Scientist: The target is an FHA domain-containing protein from Cyanophyceae, possibly just one domain of it: MNELTLKWTEAGQSRTQTLNDQKTYRVGRDPTRCDIVLSHPTVSGLHIEIFFHPANHNFYLKNLRETNPPMINNQKLITGEVILNSGNNIQLGQQQIEVISIDFEHFSIAPTLLFSPDELTSKAPVYLNPVQYGLQCPQCDHVSSYEQLNVGCPWCGTSLAAAVSVVLSTQ

The starting design is an 83-residue minibinder: NNFDFNDEDYSPLEKEILRLYNKVERYFRRLRRKLRRYKRKLAKISSSKEKLRLKARKRRDTAGLMDKWGRYLTRLMAAAALH

Folding the sequences together gives this model.
């Protein structure tokens, strides 16, 4: 099975996703249209597709937007597709995404879960509407409203002065 | 910086989202610096009475930045929902 692995930071947490050659992966902010859902507000609802092209034996990124084009290695992809290679940097709005590996092979390998249940629970995609931001406590990781910045974390009492802003879609 | 008001590769909505994003980040950094300063001051005080006084001053001194940060964040999320 041919596989491509993406890595990015979301809500101060490192996140990885492995894509295989069995489907086209849609990437964007809208959980109803995308397989890989990003929470950054500058990402388009349906931004790009990533897929494997068997004839060319490569993974491709396709731009789906008329505006807000993706950038690959700091070059705008206004229209069409580009081949992805290991080490490429993809920027969707202000969200940075790295292609950390591409593994080509002639057999499918039965995958183990790429995320543990705990990792998926703690990094679950944002799907709440209306969209809101909050503060993630640096000590206990609970997310609080921005009004708590002046008060501190309601769960453990830690100052939120070092908190990371996150989307309030999962709590 | 990624902001360019005249960049034709971005819609007016996308430019506004980016502008609001930069505002949110700027006000958050300013607020965080001020709160870290108060954290250091509070760590040097052993008196419970003085801690309460300083916490009250912190709330008054940060209220304006917190309001601006919150307002821009609300506008950013509203604009992003249209995107």

Where do the two meet?

Colleague: The site is made of target loops, comprising Arg29, His40 through Ser44, Arg65, Thr67 through Pro69, Lys76, Ile78, Gly93 and Gln94. The binder faces them with an N-terminal loop, two helices and its C-terminal end. All the structures, and each verdict on how an edit affects binding, are computed rather than measured.

Scientist: Call the best design so far the template. How does the starting template respond to E14Q with K58I?

Colleague: With a predicted loss. Glu14, on the binder's first helix, hydrogen-bonds to target Thr67 and the backbone of Asn68, while Lys58 on its second helix has no regular partner. Neutralizing the glutamate is the likelier cause, but the edits come together and the candidate cannot be placed reliably.

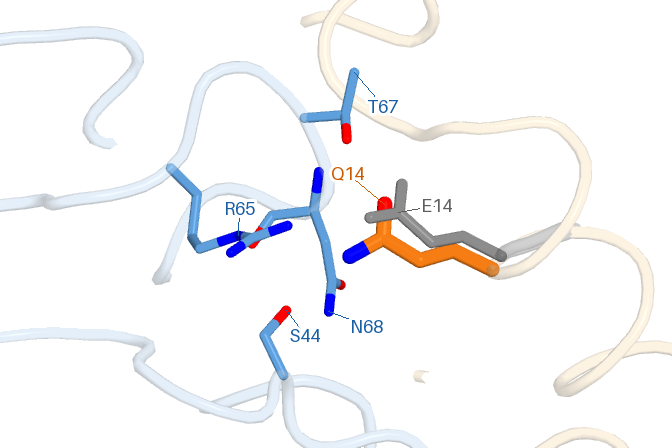
E14Q is overlaid on the template's pose, with the old side chain gray, the new one orange, and target Ser44, Arg65, Thr67 and Asn68 blue. Each close-up shows one of several predicted models, with close polar atoms joined by dashes; a bond that most other predictions lack is treated as absent in the text.

Scientist: What about D9G with W69I?

Colleague: This candidate underperforms badly in silico. Asp9, in the binder's loop, pairs backbones with target Asn68, rests on Pro69 and forms a salt bridge with Lys76. Binder Trp69, on the second helix, only grazes target Ser165. Glycine removes the charge and may loosen the loop, while losing tryptophan could disturb the fold. No dependable pose emerges.

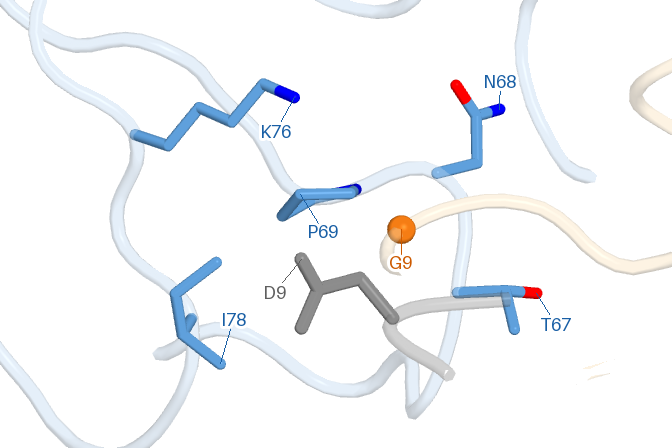
D9G is shown with target Thr67, Asn68, Pro69, Lys76 and Ile78.

Scientist: And L76F alone?

Colleague: It is predicted to be very damaging. Leu76, on the binder's second helix, sits against target Pro41, and with phenylalanine the binding arrangement becomes uncertain. Both are hydrophobic, so the large, flat ring probably has an unsuitable shape.

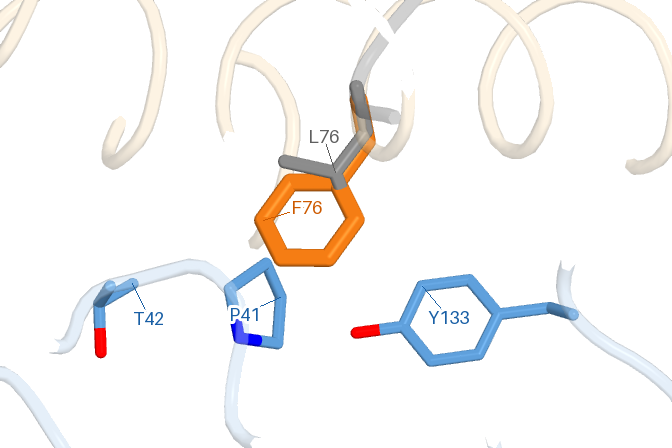
L76F is overlaid on the template's pose near target Pro41, Thr42 and Tyr133.

Scientist: What does S11F do?

Colleague: It brings a large predicted loss. Binder Ser11, a loop residue, only brushes target Thr67, and the candidate has no trustworthy pose, so contacts explain little. Serine just ahead of a helix often caps it, a role phenylalanine cannot fill.

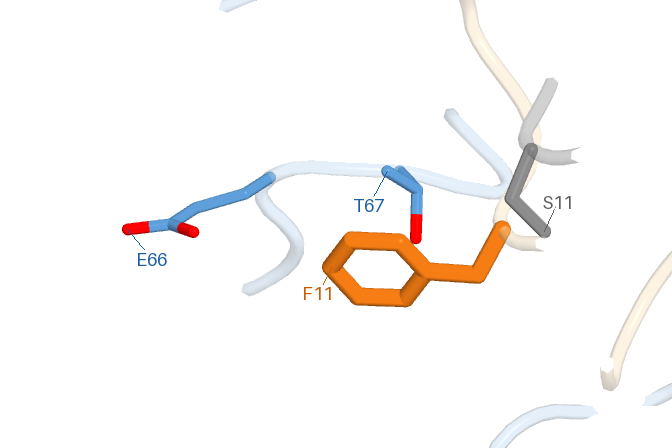
S11F appears beside target Glu66 and Thr67.

Scientist: How about L18F with M66E?

Colleague: They bring a large predicted gain, and this candidate becomes the template. Leu18, on the binder's first helix, touches only target Gln94, whereas Phe18, in a shifted pose, spans Thr42, Gly93 and Gln94. Binder position 66, on the second helix, has no lasting contact before or after. The ring plausibly helps by covering more surface, though its effect is not isolated.

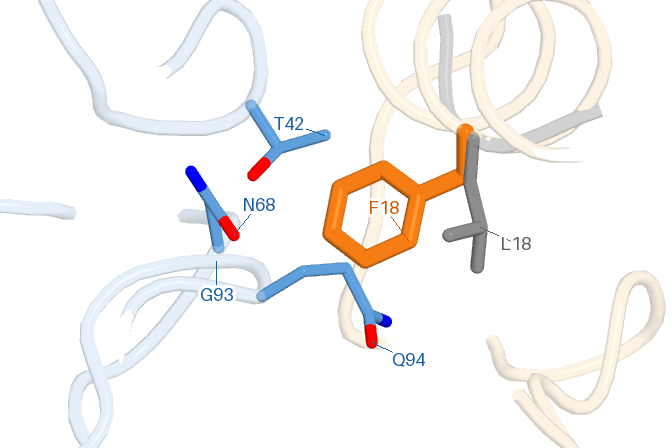
L18F is shown with target Thr42, Asn68, Gly93 and Gln94.

Scientist: What happens with F18Y and A80I?

Colleague: The pair is predicted to diminish binding. Binder Tyr18 keeps the ring's contacts and adds a hydrogen bond to target Asn68. On the second helix, Ile80 still meets target Pro41 but lacks alanine's backbone hydrogen bond to Arg29. The pose moves, and binder His83 no longer rests on target Ser44. Those losses may outweigh the new bond.

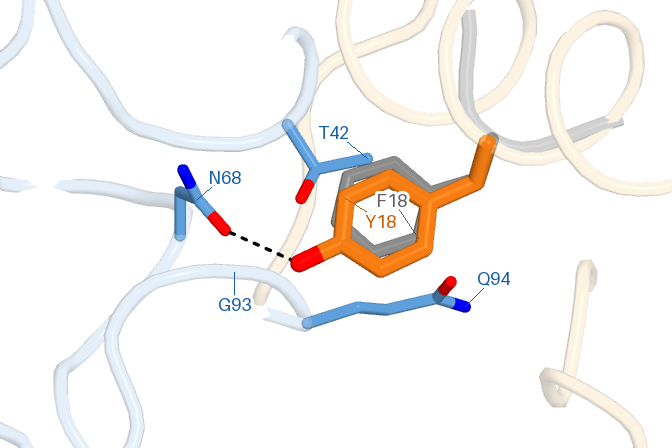
F18Y is shown near target Thr42, Asn68, Gly93 and Gln94, with the old binder overlaid on the new pose.

Scientist: And D9L?

Colleague: It underperforms in silico. In an altered pose, binder Leu9 retains the backbone bond to target Asn68 and contact with Pro69 and Lys76, and also reaches Ile78. The salt bridge to Lys76 is gone, however, suggesting that charge is worth more here than extra hydrophobic contact.

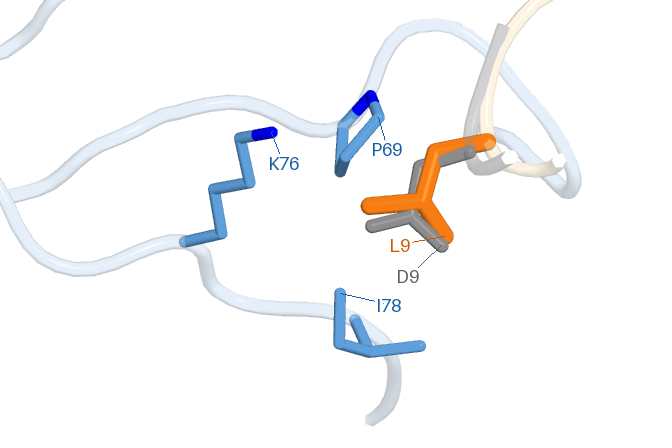
D9L appears with target Pro69, Lys76 and Ile78.

Scientist: How do S11H and Y21E fare?

Colleague: The predicted loss is large, with no reliable placement. Tyr21, on the binder's first helix, hydrogen-bonds to target His40 and lies against it, Thr42 and Gln94. Glutamate would put a charge where that ring sits. Yet binder Ser11 is also replaced again, so either edit could be responsible.

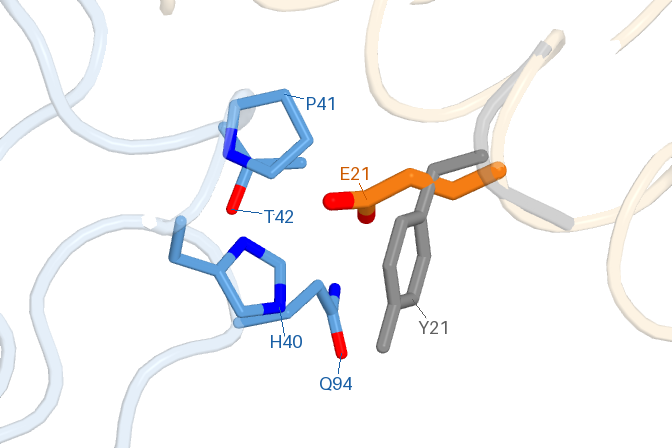
Y21E is overlaid on the template's pose near target His40, Pro41, Thr42 and Gln94.

Scientist: What about I17Y with L76W?

Colleague: They are predicted to diminish binding sharply. Ile17, on the binder's first helix, leans on target Thr42, and binder Leu76 on the neighbouring Pro41. Two bulky aromatics may crowd this target loop, although the candidate's pose is too uncertain to show it.

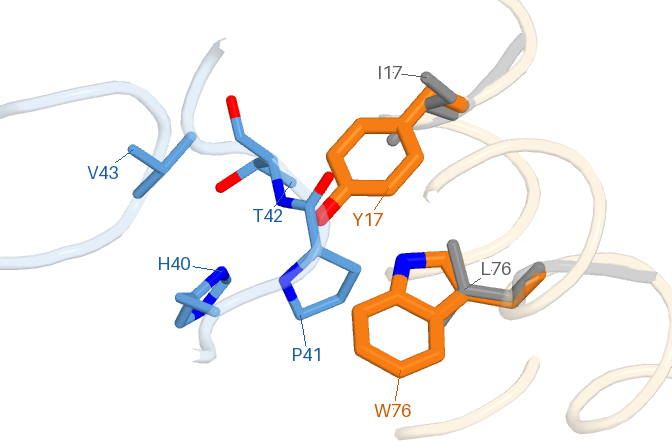
I17Y and L76W are overlaid on the template's pose near target His40, Pro41, Thr42 and Val43.

Scientist: And N22F?

Colleague: It outperforms in silico and joins the template. Binder Asn22 has no consistent target contact, but with some repositioning Phe22 settles against target Gln94. Lying one helical turn from binder Phe18 and next to Tyr21, it probably extends their aromatic patch around that glutamine.

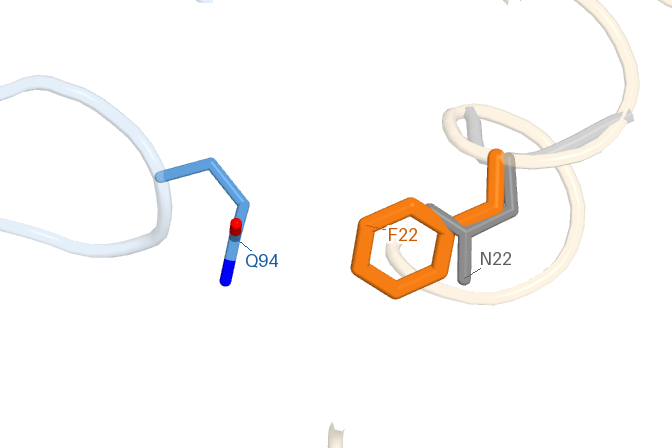
N22F is shown beside target Gln94, with the old binder overlaid on the new pose.

Scientist: What comes of E14K with M77R?

Colleague: A large predicted loss. In this template, binder Glu14 forms a salt bridge with target Arg65, so lysine would be expected to meet repulsion. Met77, on the binder's second helix, has no stable contact. The charge reversal is the natural suspect, but the candidate lacks a credible pose and M77R may contribute.

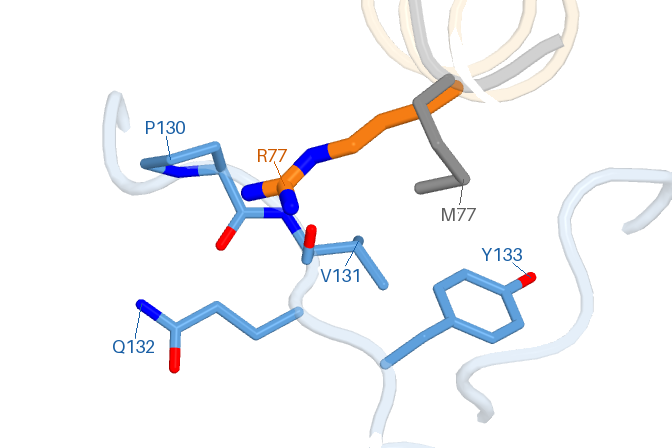
M77R is overlaid on the template's pose near target Pro130, Val131, Gln132 and Tyr133.

Scientist: How about F18K with G70Y?

Colleague: That combination is predicted to be highly damaging. Where binder Phe18 covers target Thr42, Gly93 and Gln94, lysine scarcely reaches Gln94. The bridge from binder Glu14 to target Arg65 also disappears. Position 70, on the binder's second helix, makes no persistent contact either way, so the missing ring seems the likelier explanation.

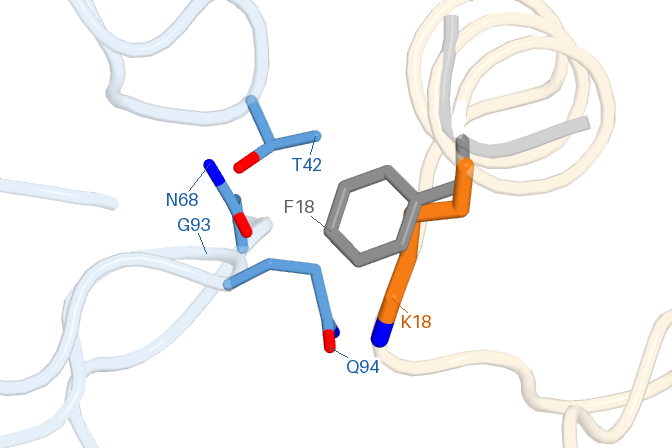
F18K appears with target Thr42, Asn68, Gly93 and Gln94.

Scientist: What about F28R with H83Y?

Colleague: They are predicted to boost binding, and both enter the template. The binder's terminal His83 simply rests on target Ser44. In an adjusted pose, Tyr83 keeps that contact and hydrogen-bonds to Ser44 and Asn68, linking two target loops. That may explain the gain, though F28R, on the first helix and without regular target contact before or after, could act indirectly.

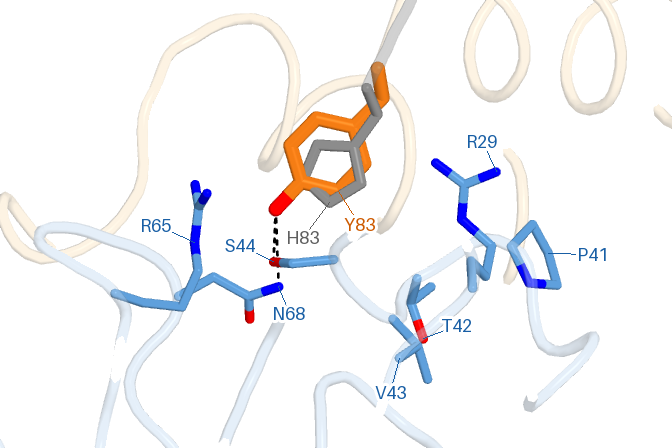
H83Y is shown among target Arg29, Pro41, Thr42, Val43, Ser44, Arg65 and Asn68.

Scientist: And Y21F with Y83F?

Colleague: The candidate underperforms in silico. Each edit removes a hydroxyl, and the pose changes. Binder Phe21 keeps its packing but loses the hydrogen bond to target His40. Binder Phe83 touches target Thr42, Val43, Ser44 and Asn68, but gives up the bonds to the latter two. At least one hydroxyl appears to matter.

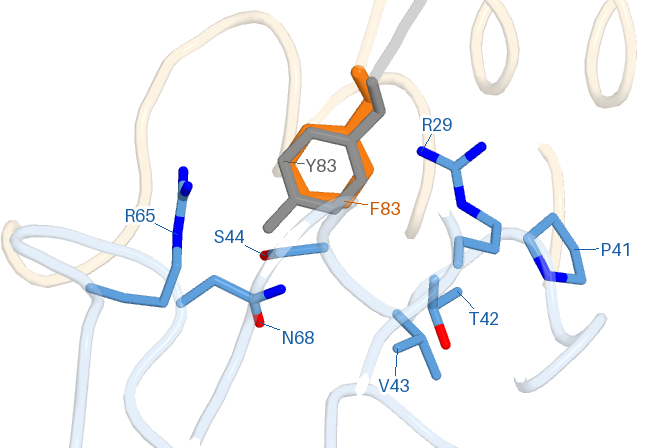
Y83F is shown near target Thr42, Val43, Ser44 and Asn68, with the old binder overlaid on the new pose.

Scientist: What does L76I do?

Colleague: It is predicted to diminish binding greatly. Binder Ile76 still meets target Pro41, so the contacts alone don't explain it. The pose does move, and isoleucine, branching closer to the backbone, may fit this spot or the helix less well than leucine.

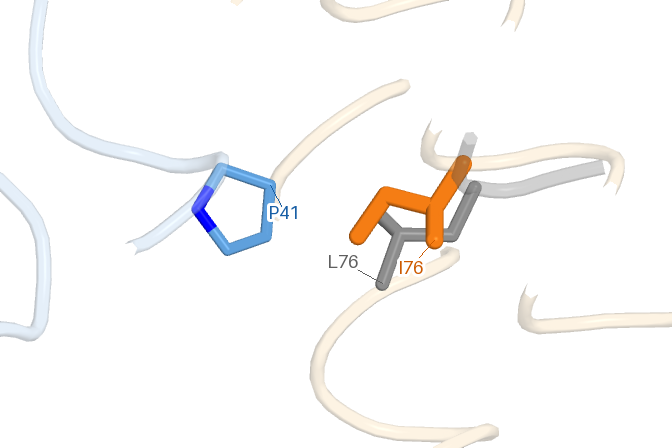
L76I appears beside target Pro41.

Scientist: How do D7E and F18H fare?

Colleague: They give a predicted loss. Asp7, in the binder's loop, forms a salt bridge with target Lys76 that the longer glutamate fails to hold. Binder His18 still covers target Thr42, Gly93 and Gln94, and hydrogen-bonds to Asn68 and Gln94, but binder Tyr21 loses its bond to target His40. Again, new polar contacts at position 18 do not seem to offset losses elsewhere.

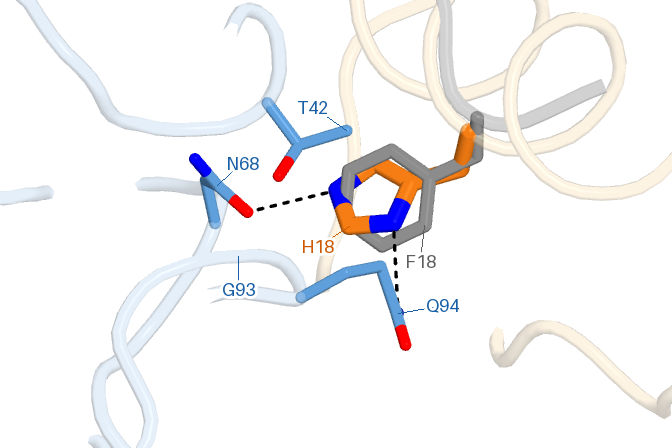
F18H is shown with target Thr42, Asn68, Gly93 and Gln94.

Scientist: And E14N?

Colleague: It underperforms by a wide margin in silico. Binder Asn14 keeps the hydrogen bond to target Thr67, but loses the Arg65 salt bridge and the packing against Thr67 and Asn68. New contacts from binder Ser11 to target Thr67 and binder Tyr83 to target Val43 do not compensate. Glutamate's charge and reach probably both count.

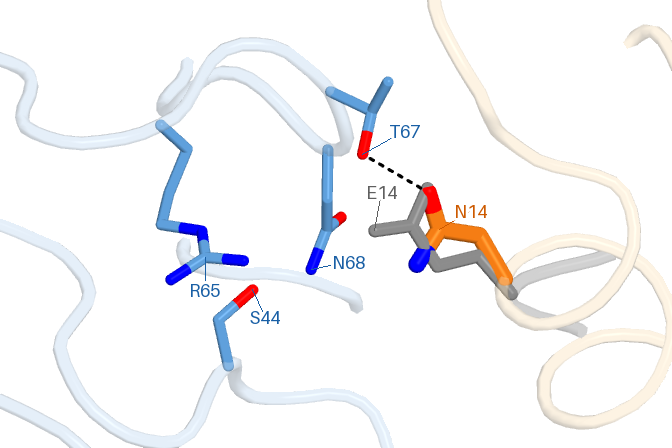
E14N appears with target Ser44, Arg65, Thr67 and Asn68.

Scientist: Which design comes out best overall?

Colleague: The one carrying L18F, N22F, F28R, M66E and H83Y. It far outperforms the start in silico, and its interface is predicted with confidence: NNFDFNDEDYSPLEKEIFRLYFKVERYRRRLRRKLRRYKRKLAKISSSKEKLRLKARKRRDTAGLEDKWGRYLTRLMAAAALY

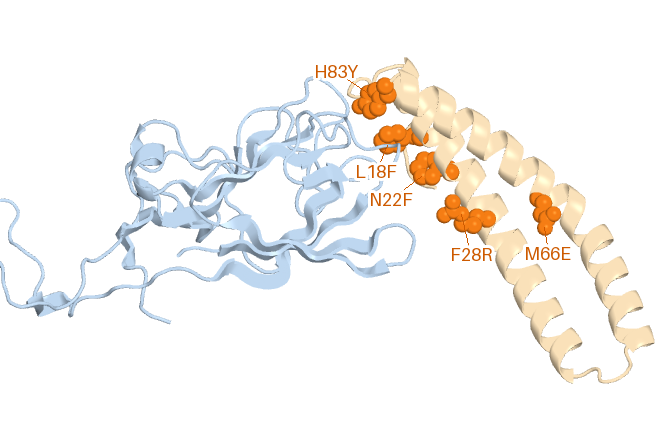
The final complex shows the target in pale blue and the binder in pale orange, with side chains that differ from the start as orange spheres.

Scientist: So what does this target want from a binder?

Colleague: The predictions favor an aromatic patch on the binder's first helix: Phe18 over target Thr42, Asn68, Gly93 and Gln94, Phe22 against Gln94, and Tyr21 hydrogen-bonded to His40. At the binder's end, they favor Tyr83, whose hydroxyl suits target Ser44 and Asn68.

They also favor acids of particular lengths, with binder Asp7 and Asp9 facing target Lys76 and binder Glu14 reaching target Arg65 and Thr67. Against target Pro41 and Thr42, the preferred binder residues are aliphatic: Ile17, Ala80 and especially Leu76, where even isoleucine fares poorly. Binder Ser11 is best kept despite its faint contact. The evidence is clearest at binder positions 9, 11, 14, 22 and 76, where edits are made alone.

The predictions argue against removing those acids, putting charges in place of the rings at binder positions 18 and 21, crowding target Pro41, or trading an existing salt bridge or hydrogen bond for more hydrophobic contact.